Designing a nanobody against a bacterial bleomycin resistance protein

A binder at this site on the bleomycin resistance protein has to satisfy greasy and polar groups lying side by side. A helix on the target mixes the charged D17 and R18 with L20, H21, T24 and V25. Beside it, a strand from S30 to V34 offers hydrophobic side chains and backbone hydrogen-bonding groups, and leads into a loop carrying the acidic E37.

The target sequence: MTQFLCAEPQLYVQDLDRALHFYTVQLGFSAAFVYGEPPFYTQVVRGGARLNLRHEDEPVIEPTRRERESLITATIALDDADALYAEYTAAGVPFAQALREEPWGARTFLVRDPDGNLLLFAGAGRS

The starting nanobody: DVQLQASGGGSVQAGGSLRLSCVASQNILTFYIMGWYRQVPGSQRERVALISKYGTGYAGSVEGRFTISRDNAKNSIYLQMNNLKPEDSAVYYCRAFGKRSYWGQGTQVTVSS

A model of the two together, with the target as the first chain:
């Protein structure tokens, strides 16, 4: 039986070097590889979260619409959203949404990357 | 093939200082990110400090005590470790990330109470 291992969302960025800095230095991901000549594709990993970063010269989603409609690029599930929020606050990470409790009990916050990609970080609610 | 040589480890009393060095076999400006990781036996390597052309970042446990820097002329990065604590005892590795990850051999830091 074929086993599904994971899903790897693709994020589009206009500056691969800038994105690598943001995801590794600020968000604590580890860079796995760079592909292409010239380079256009990289992967960053933290725990079970794997994000692919692909260079594009132009935004693939109109930026004003992305902000107005809160178009989430990916949701990252966490065991402890409060601890990660404290880490990211200390690192000066730009939040699009501060940590809050959702009606179903989850703890969430939203991070905006330098290219406007919106990452929803979500911790499980209390049981 | 990229070679990284880390040095500067040793034994110190708590509250002391050490400076780690890592020399690369090529121009360090060709890497996206360089940095220091550390590992205690039985655990995964953990991030300590990273540097890129956009700036630096630190693990919370070392913020304010450790400083990463680079010297392009010497193809080197450094980690200045001040106010060392017993929990800082580990093997320290330098890493360079370009087309892939390259790792140094490691240098032991031991902090006694």
């Amino acid at each position: 039986m074929t086993q599904f291992l994971c899903a790897e969302p693709q994020l589009y960025v206009q500056d691969l070097d800038r994105a690598l800095h943001f995801y590794t230095v600020q968000l604590g991901f580890s860079a796995a590889f760079v592909y292409g000549e010239p380079p256009f594709y990289t992967q960053v990993v933290r725990g079970g979260a794997r994000l692919n970063l692909r260079h594009e010269d132009e935004p693939v989603i109109e930026p004003t619409r992305r902000e107005r409609e809160s178009l989430i690029t990916a949701t990252i599930a966490l065991d402890d959203a409060d601890a990660l929020y404290a880490e990211y606050t200390a690192a000066g990470v730009p939040f699009a949404q501060a940590l809050r409790e959702e009606p179903w009990g989850a703890r969430t916050f939203l991070v905006r990357d330098p290219d406007g990609n919106l990452l929803l970080f979500a911790g499980a609610g209390r049981s | 093939d990229v070679q990284l040589q880390a040095s500067g480890g040793g034994s110190v009393q708590a509250g002391g200082s050490l400076r780690l060095s890592c020399v690369a076999s090529q121009n360090i400006l060709t890497f996206y990110i360089m940095g220091w990781y550390r590992q205690v036996p039985g655990s995964q390597r953990e991030r300590v400090a990273l540097i890129s052309k956009y700036g630096t970042g630190y693990a919370g446990s070392v913020e304010g005590r450790f400083t990463i820097s680079r010297d392009n002329a010497k193809n080197s990065i450094y980690l200045q470790m001040n106010n060392l604590k017993p929990e800082d005892s580990a093997v320290y590795y330098c890493r360079a990330f370009g087309k892939r990850s390259y790792w140094g051999q490691g240098t032991q830091v031991t902090v006694s109470s």

Residues are numbered sequentially along each chain, not by an antibody scheme. However plausible they look, all structures and binding effects here are computed rather than measured.

At the start, the nanobody's CDR2 loop faces the helix, CDR3 follows the strand, and Y32 of CDR1 touches both. Each variant is built on the best design so far, called the template, and compared with it.

Should S52D go into the next round of affinity maturation? Yes, it is predicted to boost binding. The CDR2 serine hydrogen-bonds to the target's H21, and aspartate keeps that bond while also packing against the histidine. A carboxylate may be the better partner for this ring. The binder's Y54 loses its hydrogen bond to the target's D15, but S52D wins overall and joins the template.

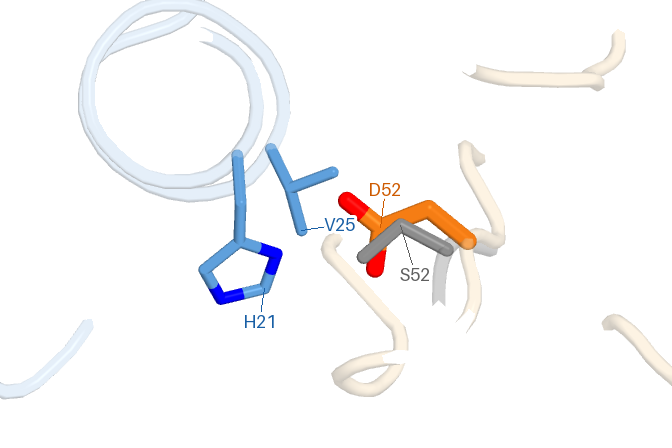
S52D near the target's H21 and V25, with the old side chain gray, the new one orange and target residues blue. These views use one predicted model apiece and draw its polar contacts as dashes; only those that persist from model to model count as bonds in the text.

Could G55A weaken the interaction? Yes, the predicted loss is large. This CDR2 glycine only grazes the target's H21, yet with alanine no reliable binding arrangement emerges. The loop may need a backbone shape that glycine adopts easily, or may lack room for a methyl group.

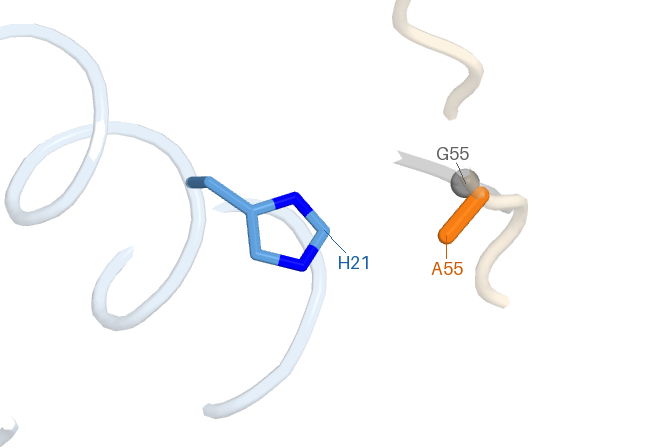
G55A laid onto the earlier design's pose, beside the target's H21.

Does pairing F97A with G98W disrupt association? Yes, severely, in the prediction. In CDR3, F97 lies against the target's A31 through V34, and G98 brushes V34. The variant has no convincing placement. Removing one ring and inserting another next door could each do harm, so neither swap can take the blame alone.

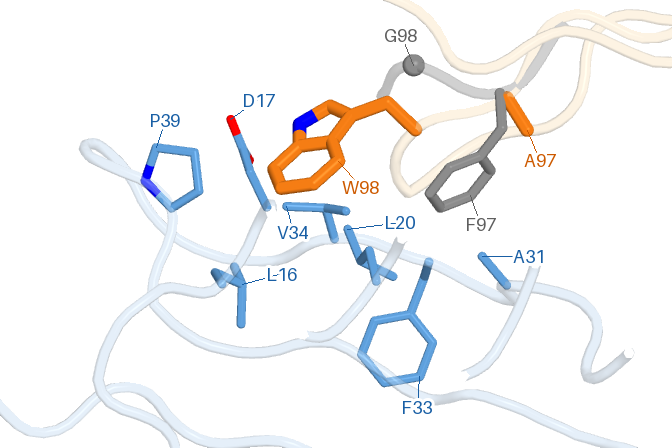
F97A and G98W laid onto the earlier design's pose, with target residues including L20, A31, F33 and V34.

Does the binder attach better after F97I? No, it is expected to attach far less well. Isoleucine is still hydrophobic, but the fit along the target's strand becomes uncertain. This suggests that the size or flat shape of phenylalanine matters as well as its greasiness.

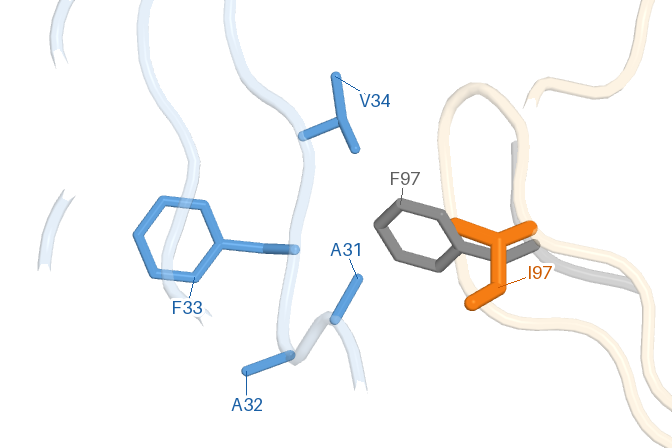
F97I beside the target's A31, A32, F33 and V34.

Is Y54F a downgrade from the template? Yes, a steep computed one. The CDR2 tyrosine rests on the target's D17, R18 and H21, and removing only its hydroxyl leaves no dependable pose. That group may suit these polar surroundings, although the template shows no hydrogen bond from it to explain the loss.

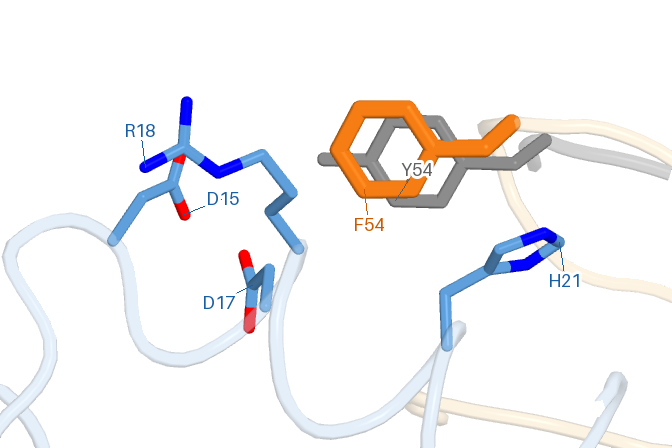
Y54F among the target's D15, D17, R18 and H21.

Is R95V worth carrying into maturation? Yes, the prediction is for stronger binding. The arginine at the base of CDR3 hydrogen-bonds to the target's S30 and the backbone of A31, whereas valine makes no lasting contact.

Its neighbors adjust, however. The binder's G98 gains a backbone hydrogen bond with the target's V34, and framework residue R47 gains one to the backbone of the target's V25. The binder's F97 leaves the target's A32, F33 and V34 and picks up S30. Removing the long arginine perhaps lets the loop settle more favorably. The template now carries S52D and R95V.

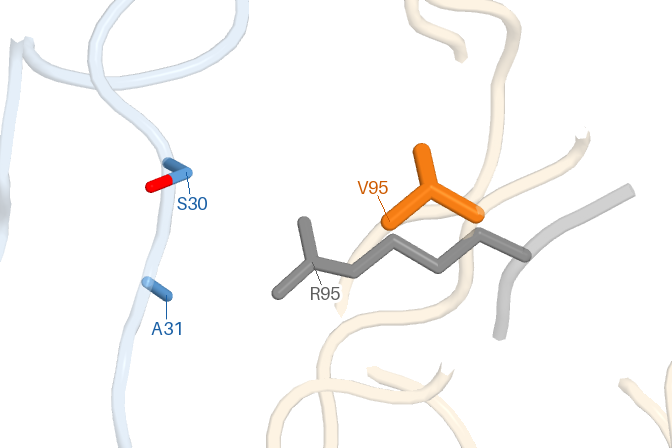
R95V opposite the target's S30 and A31.

Might K99R loosen the interaction? Yes, it is predicted to weaken it. In CDR3, both lysine and arginine form a salt bridge with the target's E37 and a backbone hydrogen bond with V34. The binder's Y37 even gains a bond to the backbone of the target's F29, so the contacts do not explain the decline.

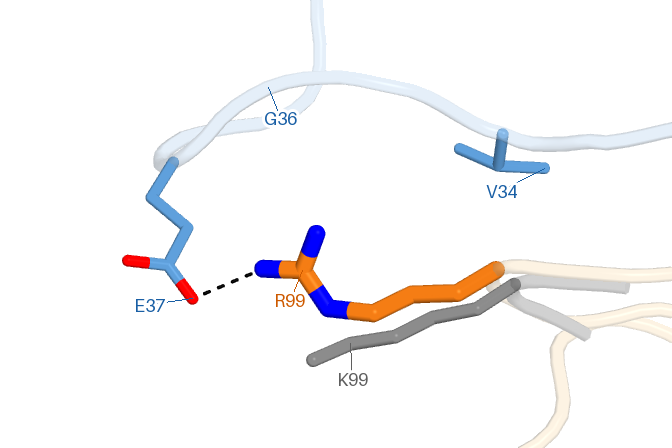
K99R with the target's V34, G36 and E37.

Does Y54H disturb association with the target? Yes, modelled association suffers badly. Tyrosine packs against the target's D17 and H21, while histidine keeps the H21 contact and trades the D17 packing for a hydrogen bond. Taken with Y54F, this suggests that the position needs both tyrosine's broad ring and its polar tip.

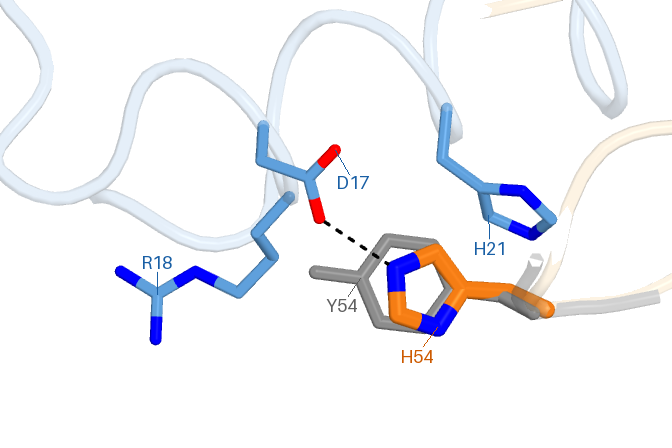
Y54H next to the target's D17, R18 and H21.

Can we say the binder holds on better with R100Y? No, its predicted hold is weaker. This CDR3 arginine only skims the target's A32 and F33, and tyrosine finds no steady partner. The binder's I33 gains packing on the target's L20, which leaves the drop without a clear explanation.

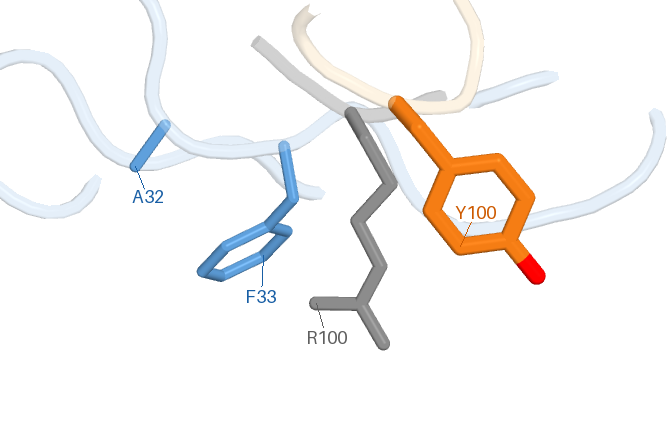
R100Y near the target's A32 and F33.

Should G98D count as a step down from the template? Yes, a large one by prediction. The glycine now pairs its backbone with the target's V34, and with aspartate the complex cannot be placed with confidence. A side chain may interfere with the loop shape behind that pairing, and a negative charge may be unwelcome near the target's E37.

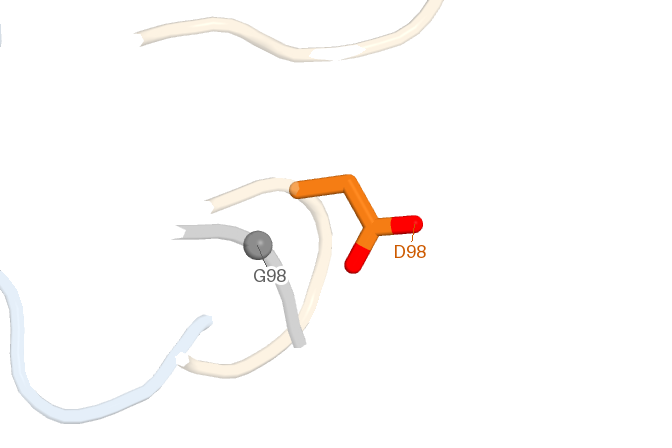
G98D, with no target residue close enough to be drawn.

Does K99W belong in the maturation round? No, it is expected to undermine binding heavily. Tryptophan cannot replace lysine's salt bridge to the target's E37, and no trustworthy pose remains. Lost charge and added bulk may both contribute.

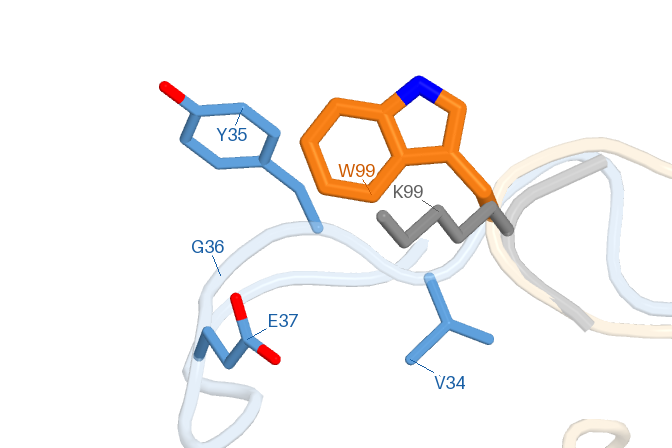
K99W alongside the target's V34, Y35, G36 and E37.

Could Y32A cost the binder some grip? Yes, a great deal in the computed result. This CDR1 tyrosine spans the target's D17, L20, V34 and P39, linking helix, strand and loop. Alanine is probably too small to cover that surface, and the variant has no well-defined fit.

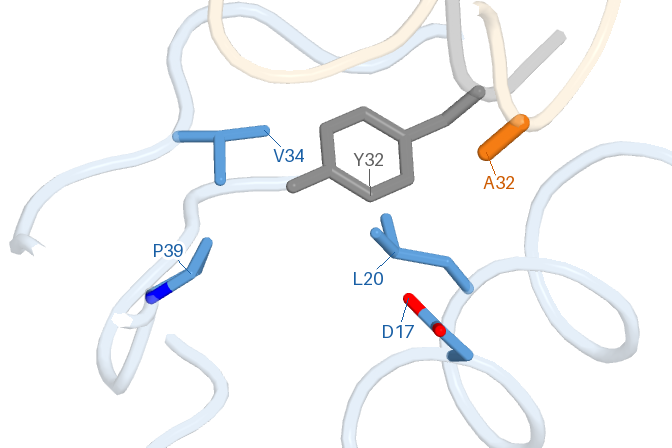
Y32A facing the target's D17, L20, V34 and P39.

Do Y54R and S101K together disrupt association? Yes, they are predicted to damage it greatly. In the template, Y54 packs on the target's D17 and H21, while S101 in CDR3 lies against the target's A32 and pairs with its backbone. The variant yields no credible arrangement. The earlier swaps at 54 make arginine a suspect, but the effect of S101K cannot be separated out.

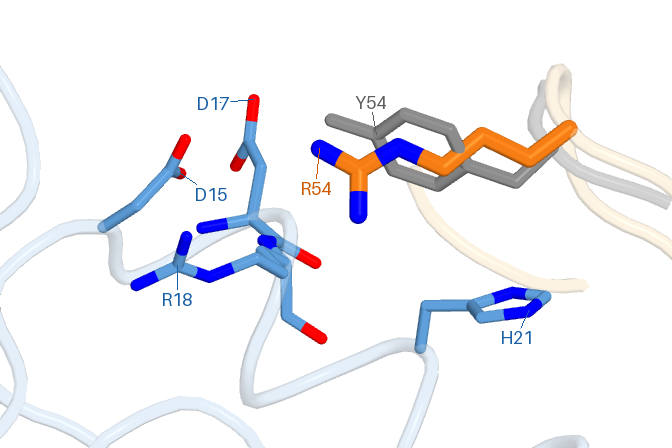
Y54R laid onto the earlier design's pose, with the target's D15, D17, R18 and H21.

Is attachment any better after L50I? No, modelled attachment is much poorer. This CDR2 leucine sits on the target's T24 and V25, and its isomer gives no assured placement. Isoleucine branches closer to the backbone, which may spoil a close fit against the helix.

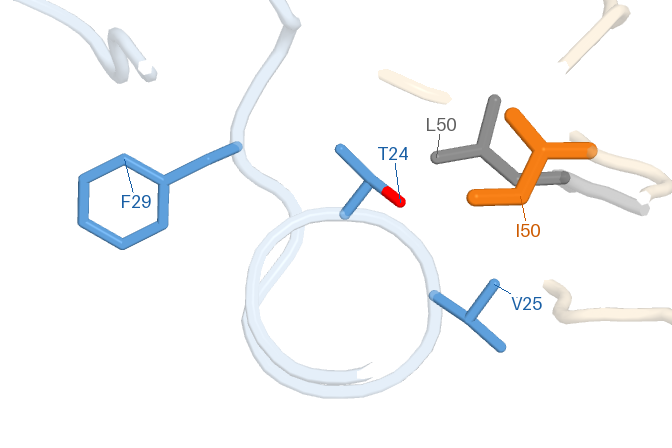
L50I by the target's T24, V25 and F29.

Would K99T be a downgrade? Yes, predicted binding falls. Threonine loses the salt bridge to the target's E37 and the backbone bond to V34, keeping only faint contact with F33 and V34. Those losses plausibly matter, but arginine kept them and also fell behind, so charge alone cannot account for the preference for lysine.

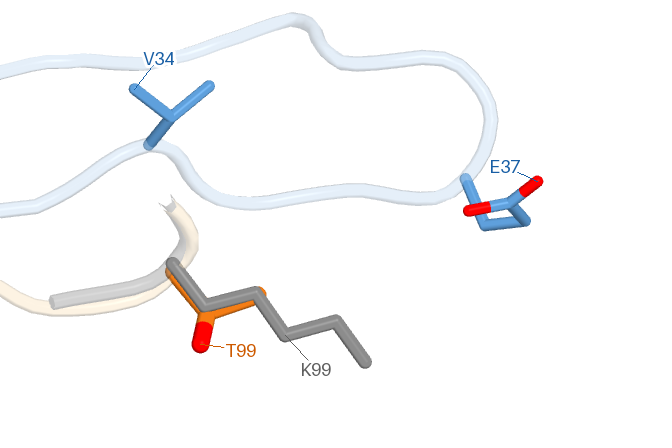
K99T near the target's V34 and E37.

Should T56Y and F97D go forward together? No, the pair is expected to cut binding sharply. T56 in CDR2 has only a glancing contact with the target's V25, while F97 packs on S30 and A31. No reliable pose survives. Putting a charge in place of that ring is a likely cost, given F97I, but T56Y is not tested alone.

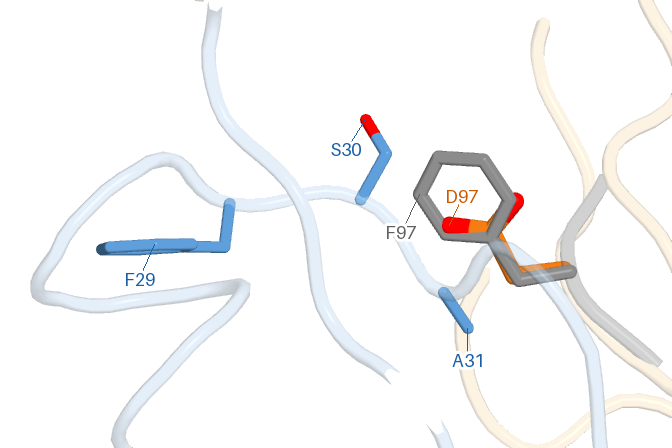
F97D beside the target's F29, S30 and A31.

Could combining Y32F with G98S weaken the interaction? Yes, and by a wide predicted margin. One swap removes the hydroxyl from the ring over the target's D17, L20, V34 and P39, and the other adds a side chain where the binder's backbone meets V34. The fit becomes uncertain, and either change could be responsible.

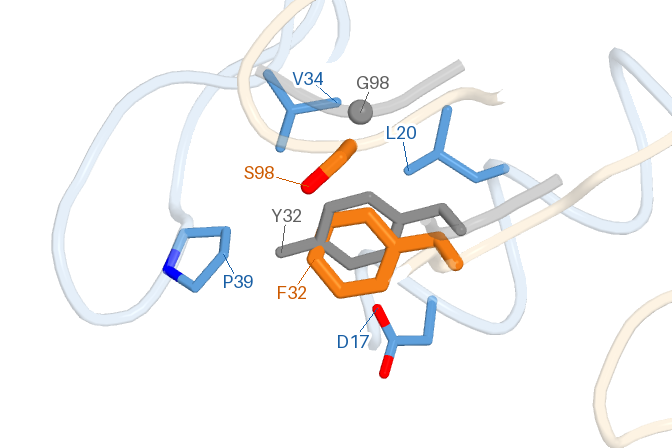
Y32F and G98S with the target's D17, L20, V34 and P39.

Does L29S together with I33V disrupt association? No, the pair is predicted to promote it. In CDR1, neither leucine nor serine at 29 keeps a steady contact with the target. I33 packs on the target's T24, whereas the smaller valine only brushes T24 and V25, and the binder's F97 now reaches T24. Valine may make room for that ring, though neither swap is isolated. Both enter the template.

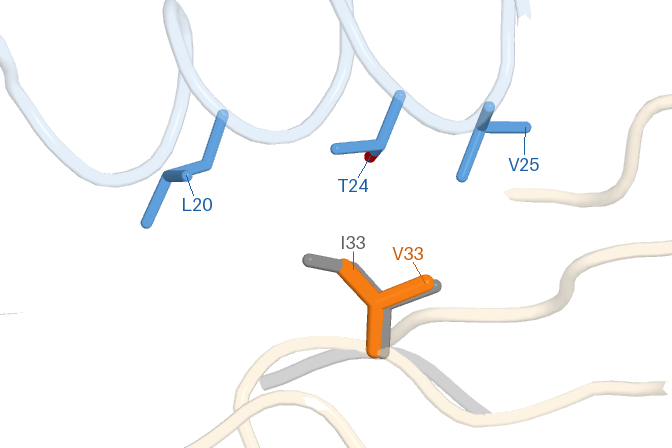
I33V near the target's L20, T24 and V25.

This template is the best design overall, carrying L29S, I33V, S52D and R95V. It has a confidently modelled interface and is predicted to bind far better than the starting nanobody.

The final sequence: DVQLQASGGGSVQAGGSLRLSCVASQNISTFYVMGWYRQVPGSQRERVALIDKYGTGYAGSVEGRFTISRDNAKNSIYLQMNNLKPEDSAVYYCVAFGKRSYWGQGTQVTVSS

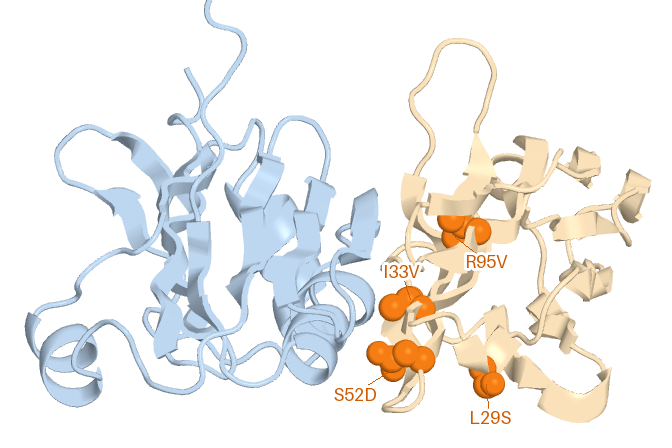
The whole final complex, with the target pale blue, the binder pale orange and side chains that differ from the start as orange spheres.

Against the target's helix, the predictions favor leucine at binder position 50 on T24 and V25, aspartate at 52 hydrogen-bonded to H21, and tyrosine at 54 over D17 and H21. The binder's K53 and R47 form salt bridges with the target's D17 and E87 respectively, though neither is varied here. Tyrosine at 32 and phenylalanine at 97 provide the aromatic surfaces that join helix to strand.

Along the strand, they favor backbone pairing from the binder's G98, K99 and S101, with the lysine also reaching the target's E37. Valine is preferred to arginine at 95, arginine to tyrosine at 100, and serine at 29 with valine at 33 is favored as a pair. The changes to avoid are adding side chains at glycines 55 and 98, shrinking the aromatic residues, and assuming that a similar residue will do. At this site even Y54F, L50I and K99R reduce predicted binding.